The target is an SCP domain-containing protein from Eutheria.

Target sequence: MTMKYFLYLAAATGFLPVWIIQAKPTPVPYVPYNTLLTELATVQEEIVTVHNTLRRGVVPSASNMLKMDWSEEAAQNARMLSKQCELRESNSIKRRITNTFCGENMHLTTYPISWSSVIKIWYNESKYFKYGEQISTDDGLTIEHYTQIVWATSYLIGCGISSCPKRLATQFLYICHYCHD

Starting nanobody, numbered sequentially along the chain: EVQVVESGGGLVQPGGSLRLSCAASGFRTWTNGGVVAWYRQAPGNQHERVAIILSDGDTTYRDSVKGRFTISRDNAKNTGYLQMNSLKSEDTAVYYCATVGVPDSSSGRPPRYWGQGTQVTVSS

The predicted pose of the binder on its target:
Amino acid sequence: MTMKYFLYLAAATGFLPVWIIQAKPTPVPYVPYNTLLTELATVQEEIVTVHNTLRRGVVPSASNMLKMDWSEEAAQNARMLSKQCELRESNSIKRRITNTFCGENMHLTTYPISWSSVIKIWYNESKYFKYGEQISTDDGLTIEHYTQIVWATSYLIGCGISSCPKRLATQFLYICHYCHD
Amino acid sequence: EVQVVESGGGLVQPGGSLRLSCAASGFRTWTNGGVVAWYRQAPGNQHERVAIILSDGDTTYRDSVKGRFTISRDNAKNTGYLQMNSLKSEDTAVYYCATVGVPDSSSGRPPRYWGQGTQVTVSS
């Protein structure tokens, strides 16, 4: 059960608006699932733009930070993997594209939210400490999510999303693949 | 091959100070998207993250150490540091450095490396 993580997100940042620091959950706006499909050019542009904006904010001077571009080949793999509805590390062969392998970030929600929100969750996830104690699962993945986004020689990105029916609720699995030389 | 080695642990009285070091070799990830995080584990407890420093220099601390511990990094030496001041008995633990390396050419993912840990004991 991950409800503790959602409640503590608001408390961890200190500089969020006052309504967040009062521990009242601030809903991330729900969007229709069909507006998140990565076949849509507007979605691809959003994903690429948010990543490149975050990457430009990472110093060093004289940076070798490559600008990312959309890869339809990587996106097809991410879409296929998202349909398996499994929040566990995929086989790297299934992330392979022409001449390279791709890394992976994944996020699971019970409600559909924008890609910008998910990407910012990945980027900021390493900055939060859970109330009470350290979580016992998937802790290492939180430092890898940030690194995957800001890795300077990654230049291709492709993402997919699926709706995952479960016994008690529908879940939404977001996957992005990051490919480098 | 990549190696991560912690040092600087020891026995200290409450109120004392220690400086932990995290030496990484075999890669240059700390200038290029890498992170350095310190974790600790007391007997019978799970690991908890204590501090993290990101590639852009941003730092974040667990509330229980904020104001007492300072994380830093020297990218030229591929070394991270944890300065621990005003130590309390509750800080007694094995301290581990974690870092992220160059994405694996066979998987495309940045591998995570842990050191063997260094014991910190705060005893009156």

Every structure and outcome below is a computed view of the interface, not a laboratory measurement.

What happens when the starting nanobody, the initial parent, receives Gly34→Tyr + Val35→Leu + Gly108→His in CDR1 and CDR3?

Prediction: Binding is expected to diminish sharply, and no reliable pose emerges. In the parent, Gly34 grazes target Trp151, Val35 rests against target Ile143 and Tyr146, and Gly108 pairs its backbone with target Gly103. All three replacements are larger, so crowding is plausible, but no single change can be blamed.

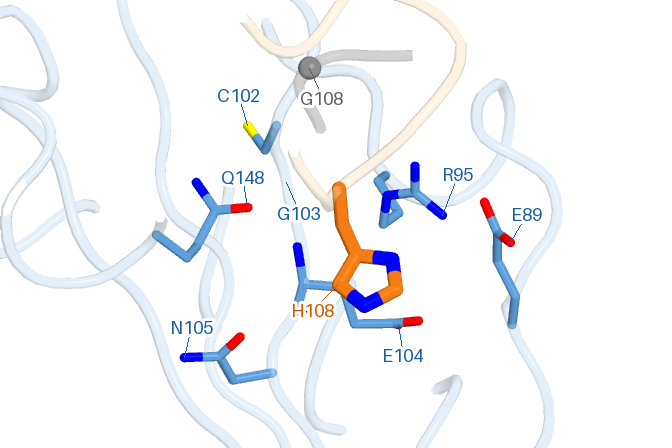
Gly108→His, overlaid on the parent's pose near target Cys102, Gly103 and Gln148, with the old residue gray, the new one orange and the target blue. These views use one predicted model apiece and draw its polar contacts as dashes; the discussion ignores those that don't recur across predictions.

How does Pro103→Ser, in CDR3, compare with the parent?

Prediction: This design is predicted to bind far worse. Pro103 lies against target Trp151, whereas the serine version cannot be placed with confidence. Proline probably offers both a nonpolar face for the indole ring and a restraint on the loop, and serine supplies neither.

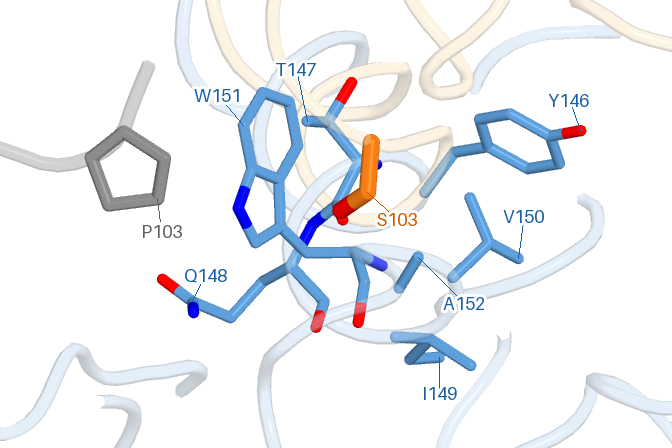
Pro103→Ser, overlaid on the parent's pose beside target residues Tyr146 to Ala152.

What does Gly33→Phe do in CDR1?

Prediction: It greatly diminishes modelled binding. The Gly33 backbone hydrogen-bonds to target Thr147 in the parent, and with phenylalanine no dependable pose is found. A backbone so close to the target may leave no room for a ring.

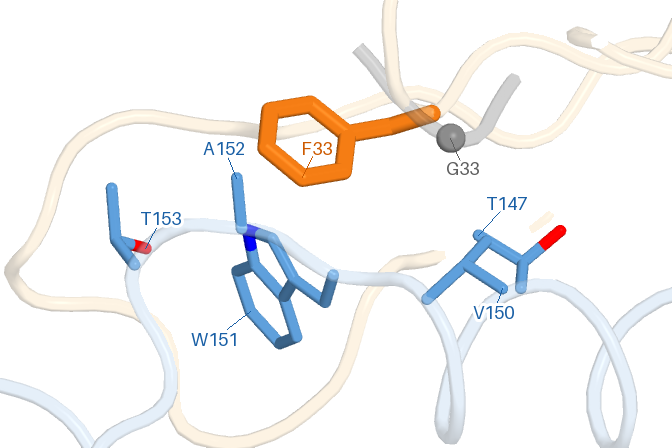
Gly33→Phe with target Thr147, Trp151 and Ala152.

What follows from Pro111→Arg in CDR3?

Prediction: The change is predicted to boost binding greatly, and this design becomes the parent. Pro111 has no lasting target contact, but arginine reaches target Glu89 and forms a salt bridge. Pairing a long, positive side chain with that carboxylate is the likely benefit. Nearby, binder Ser107 trades a backbone hydrogen bond to target Arg95 for contact with target Phe101.

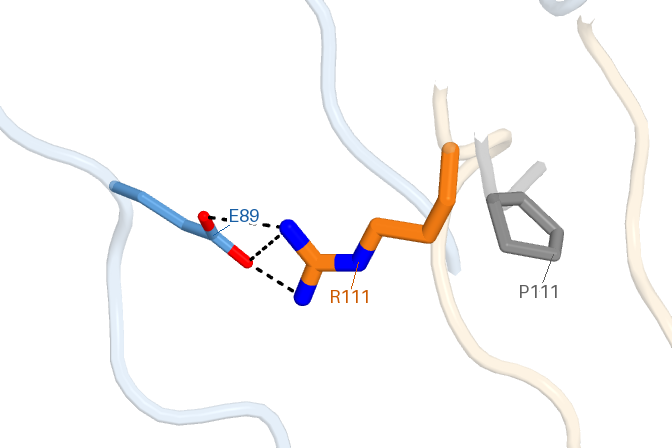
Pro111→Arg with target Glu89.

How does this parent respond to Val100→Asn in CDR3?

Prediction: Much worse binding is expected. Val100 nestles among target Ile143, Glu144 and Thr147, while the asparagine design has no trustworthy pose. Burying an amide against this helix probably costs hydrogen bonds to water without replacing them.

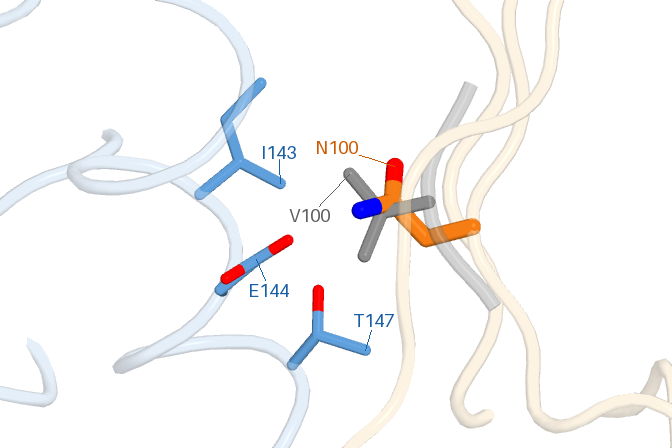
Val100→Asn with target Ile143, Glu144 and Thr147.

What is the effect of Asn32→Ser in CDR1?

Prediction: Computed binding stays about the same, and the parent is kept. Serine retains the contact with target Trp151 and the backbone hydrogen bond to target Ala152, which may explain the tolerance, since that bond needs no particular side chain. Packing against Ala152 lapses, as does the contact between binder Thr60 and target Lys127.

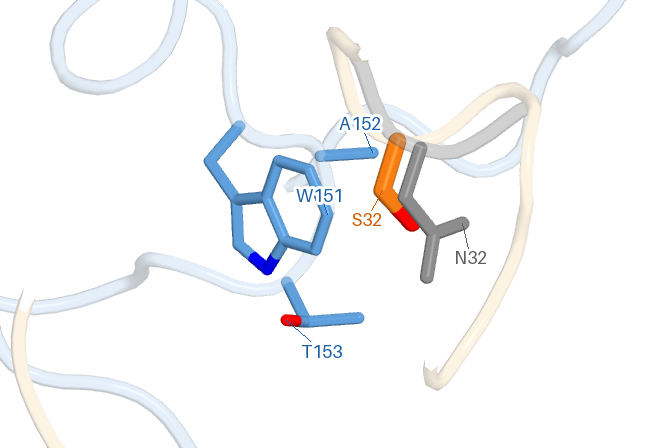
Asn32→Ser with target Trp151, Ala152 and Thr153.

In CDR2, how does Ile52→Gln fare?

Prediction: It is predicted to diminish binding severely. Both side chains touch target Ile143, but binder Arg49 loses its hydrogen bonds to the backbone of target Ser126 and Tyr128, and binder Thr60 leaves target Lys127. A new salt bridge from binder Asp56 to Lys127 and a backbone bond from binder Gly108 to target Gly103 apparently do not compensate.

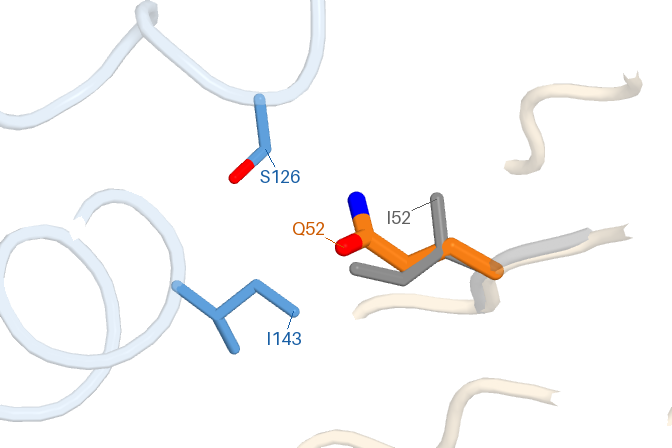
Ile52→Gln near target Ser126 and Ile143, with the parent overlaid on the new pose.

What about Ile52→Thr at the same position?

Prediction: Binding is expected to be essentially unchanged, so the parent stays. Threonine gives up target Ile143 and only brushes target Ser126 and Phe129. The Ile143 contact therefore seems dispensable here, and polarity alone cannot explain the glutamine result. A compact, beta-branched residue may fit where a longer amide disturbs its neighbours.

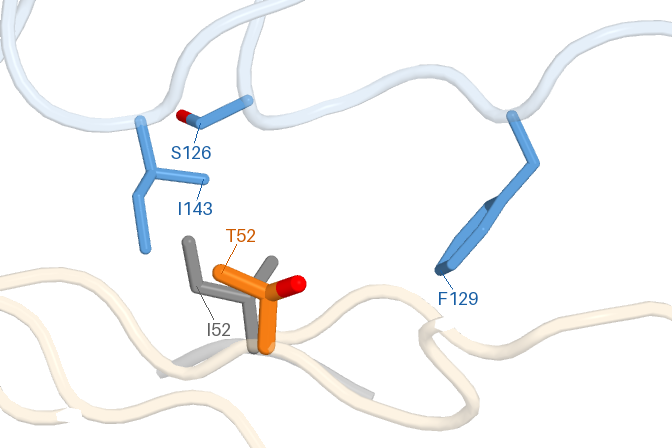
Ile52→Thr with target Ser126, Phe129 and Ile143.

What comes of Thr29→Phe + Asn32→Val + Val102→Pro, across CDR1 and CDR3?

Prediction: The design is predicted to bind about as well as the parent and is not carried forward. Thr29 skims target Trp151, and Phe29 finds no steady partner. Val32 and Pro102 still meet Trp151, and the backbone bond to target Ala152 survives. Gains elsewhere, including binder Pro103 against target Trp151 and His180, may offset losses such as the bond from binder Gly33 to target Thr147.

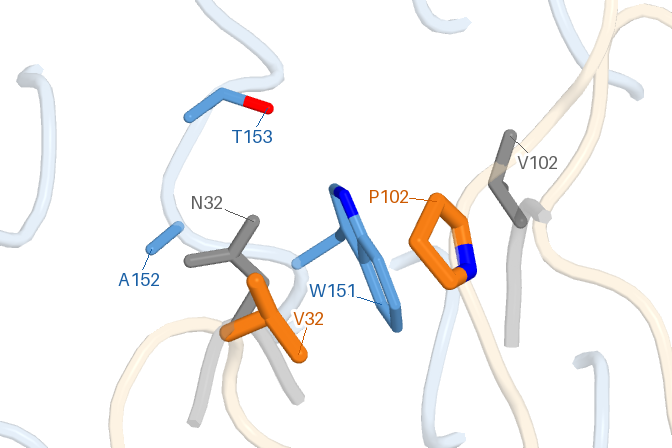
Asn32→Val + Val102→Pro with target Trp151, Ala152 and Thr153.

How does Thr60→Tyr in CDR2 affect binding?

Prediction: It boosts predicted binding, making this design the parent. Tyrosine touches the same target residues as threonine, Lys127 and Phe129, and its broad ring may cover the lysine's aliphatic stem and the phenyl ring more fully. The gain comes although binder Asp58 loses its salt bridge to Lys127 and binder Ser107 leaves target Phe101.

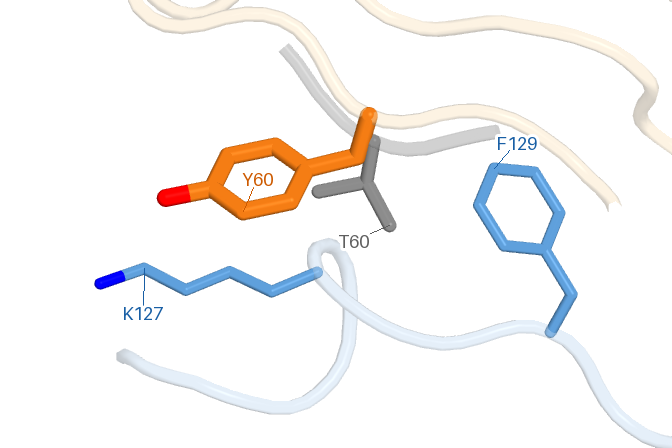
Thr60→Tyr with target Lys127 and Phe129.

Where does Asp56→Lys + Tyr61→Leu + Pro110→Thr, in CDR2 and CDR3, leave the design?

Prediction: It is expected to bind far worse. Position 56 still contacts target Val58, and position 61 still grazes target Phe129. Thr110 keeps proline's contacts with target Thr147, Gln148 and Trp151, adding hydrogen bonds to target Glu144 and Gln148. However, the pose shifts, and binder Gly33, Leu54 and Arg112 lose interactions. New hydrogen bonds may count for little when the wider fit is disturbed, though which change is responsible is unclear.

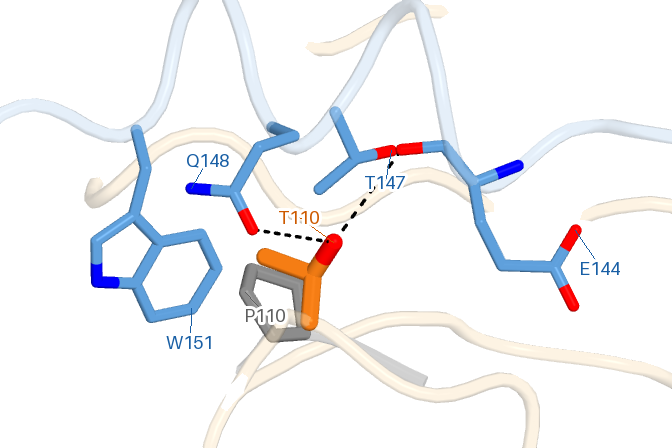
Pro110→Thr with target Glu144, Thr147, Gln148 and Trp151.

What results from Thr31→Ser + Asn32→Tyr + Val102→Pro in CDR1 and CDR3?

Prediction: Together they are predicted to boost binding, and all three pass into the new parent. Unlike Thr31, Ser31 lightly touches target Ser61, Ser63 and Ala152. Tyr32 keeps target Trp151 and the Ala152 backbone bond while reaching target Thr153, and Pro102 has less contact with Trp151 than valine does. Binder framework residues His47 and Arg49 also engage target Glu133, although a few contacts with target Glu144 and Thr147 disappear. Broader coverage may explain the gain, but the credit belongs to the set.

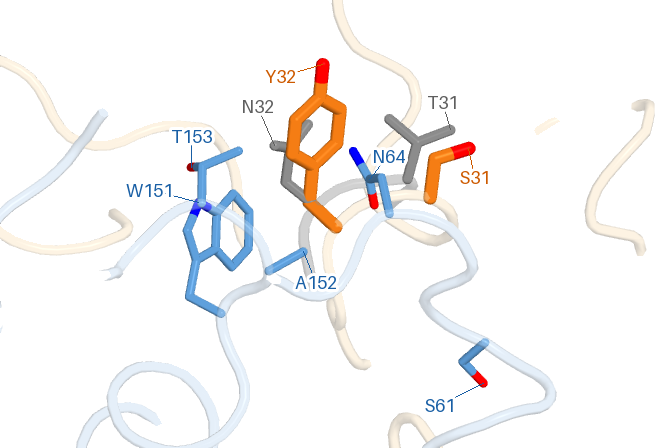
Thr31→Ser + Asn32→Tyr with target Ser61, Trp151, Ala152 and Thr153.

What does Arg112→Leu do near the end of CDR3?

Prediction: Modelled binding diminishes. Arg112 forms salt bridges with target Asp139 and Glu144 and hydrogen-bonds to the target backbone from Gln134 to Ser136. Leucine stays against target Ile143 and Glu144, with a backbone bond to the latter, but its side chain cannot sustain that polar network. Binder Gln46 and His47 also lose contacts with the same target loop, suggesting that arginine helps hold it in place.

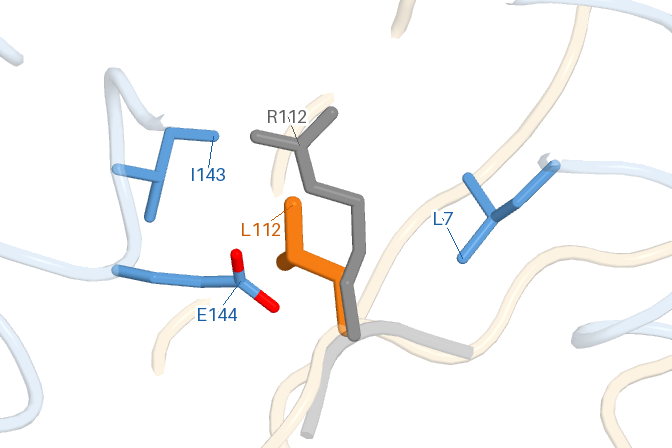
Arg112→Leu near target Ile143 and Glu144, with the parent overlaid on the new pose.

How does Tyr60→Val + Pro103→Ser + Ser105→Asp, in CDR2 and CDR3, compare?

Prediction: Far worse binding is predicted. Val60 keeps target Lys127 but loses Phe129. Ser103 gives up proline's contacts with target Phe101, Trp151 and His180, and Asp105 loses serine's hold on target Ser92 and Phe101. The pose moves, and binder Tyr32 loses its bond to target Ala152. Pro103→Ser is a reasonable suspect given its effect alone on the starting design, but the other changes may contribute.

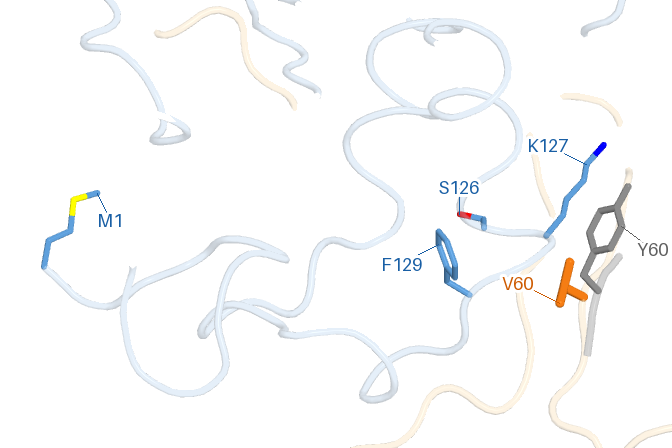
Tyr60→Val with target Ser126, Lys127 and Phe129.

What happens with Leu54→Asn + Pro103→Leu + Asp104→Phe, also in CDR2 and CDR3?

Prediction: The combination is expected to diminish binding drastically. In the parent, Leu54 leans on target Lys127 and Tyr146, Pro103 sits among target Phe101, Trp151 and His180, and Asp104 just reaches Phe101. The new design lacks a credible pose, so its contacts cannot explain the result. Losing leucine's nonpolar surface or proline's rigidity could each matter.

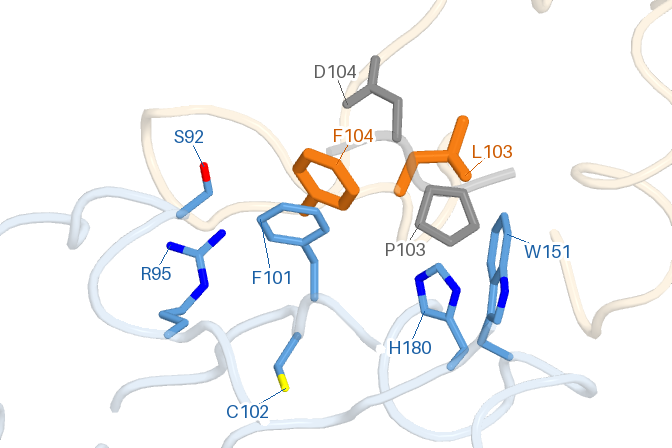
Pro103→Leu + Asp104→Phe with target Phe101, Trp151 and His180.

The best design of the series carries Thr31→Ser + Asn32→Tyr + Thr60→Tyr + Val102→Pro + Pro111→Arg. It is predicted to bind far better than the start, with a confidently modelled interface.

Its sequence: EVQVVESGGGLVQPGGSLRLSCAASGFRTWSYGGVVAWYRQAPGNQHERVAIILSDGDTYYRDSVKGRFTISRDNAKNTGYLQMNSLKSEDTAVYYCATVGPPDSSSGRPRRYWGQGTQVTVSS

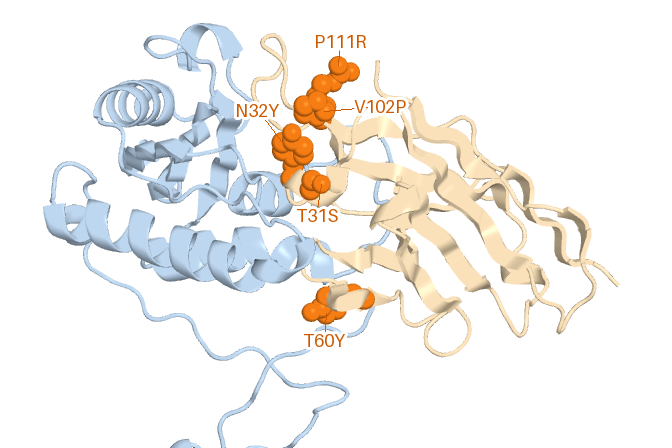
The whole final complex, with the target pale blue, the binder pale orange and side chains that differ from the start as orange spheres.

The predictions favor positive side chains in CDR3 facing the target's acidic residues. Binder Arg112 ties into target Asp139, Glu144 and the neighbouring loop backbone. Arginine at binder position 111 gives the largest predicted gain, although in the final model it is binder Arg109 that pairs with target Glu89.

They also favor nonpolar or aromatic surfaces: binder Pro103 among target Phe101, Trp151 and His180, binder Val100 against target Thr147 and Trp151, and binder Tyr60 across target Lys127 and Phe129. Binder position 32 keeps its backbone bond to target Ala152 with varied side chains, and tyrosine there is favored in company with Ser31 and Pro102. In the binder's framework, His47 and Arg49 extend the interface to target Glu133.

The single changes to avoid in the binder, by these predictions, are a bulky ring at Gly33, an amide at position 52 or 100, serine at 103 and leucine at 112. Combinations that enlarge Gly34, Val35 and Gly108 together, or that replace Pro103 or Pro110, are also disfavored.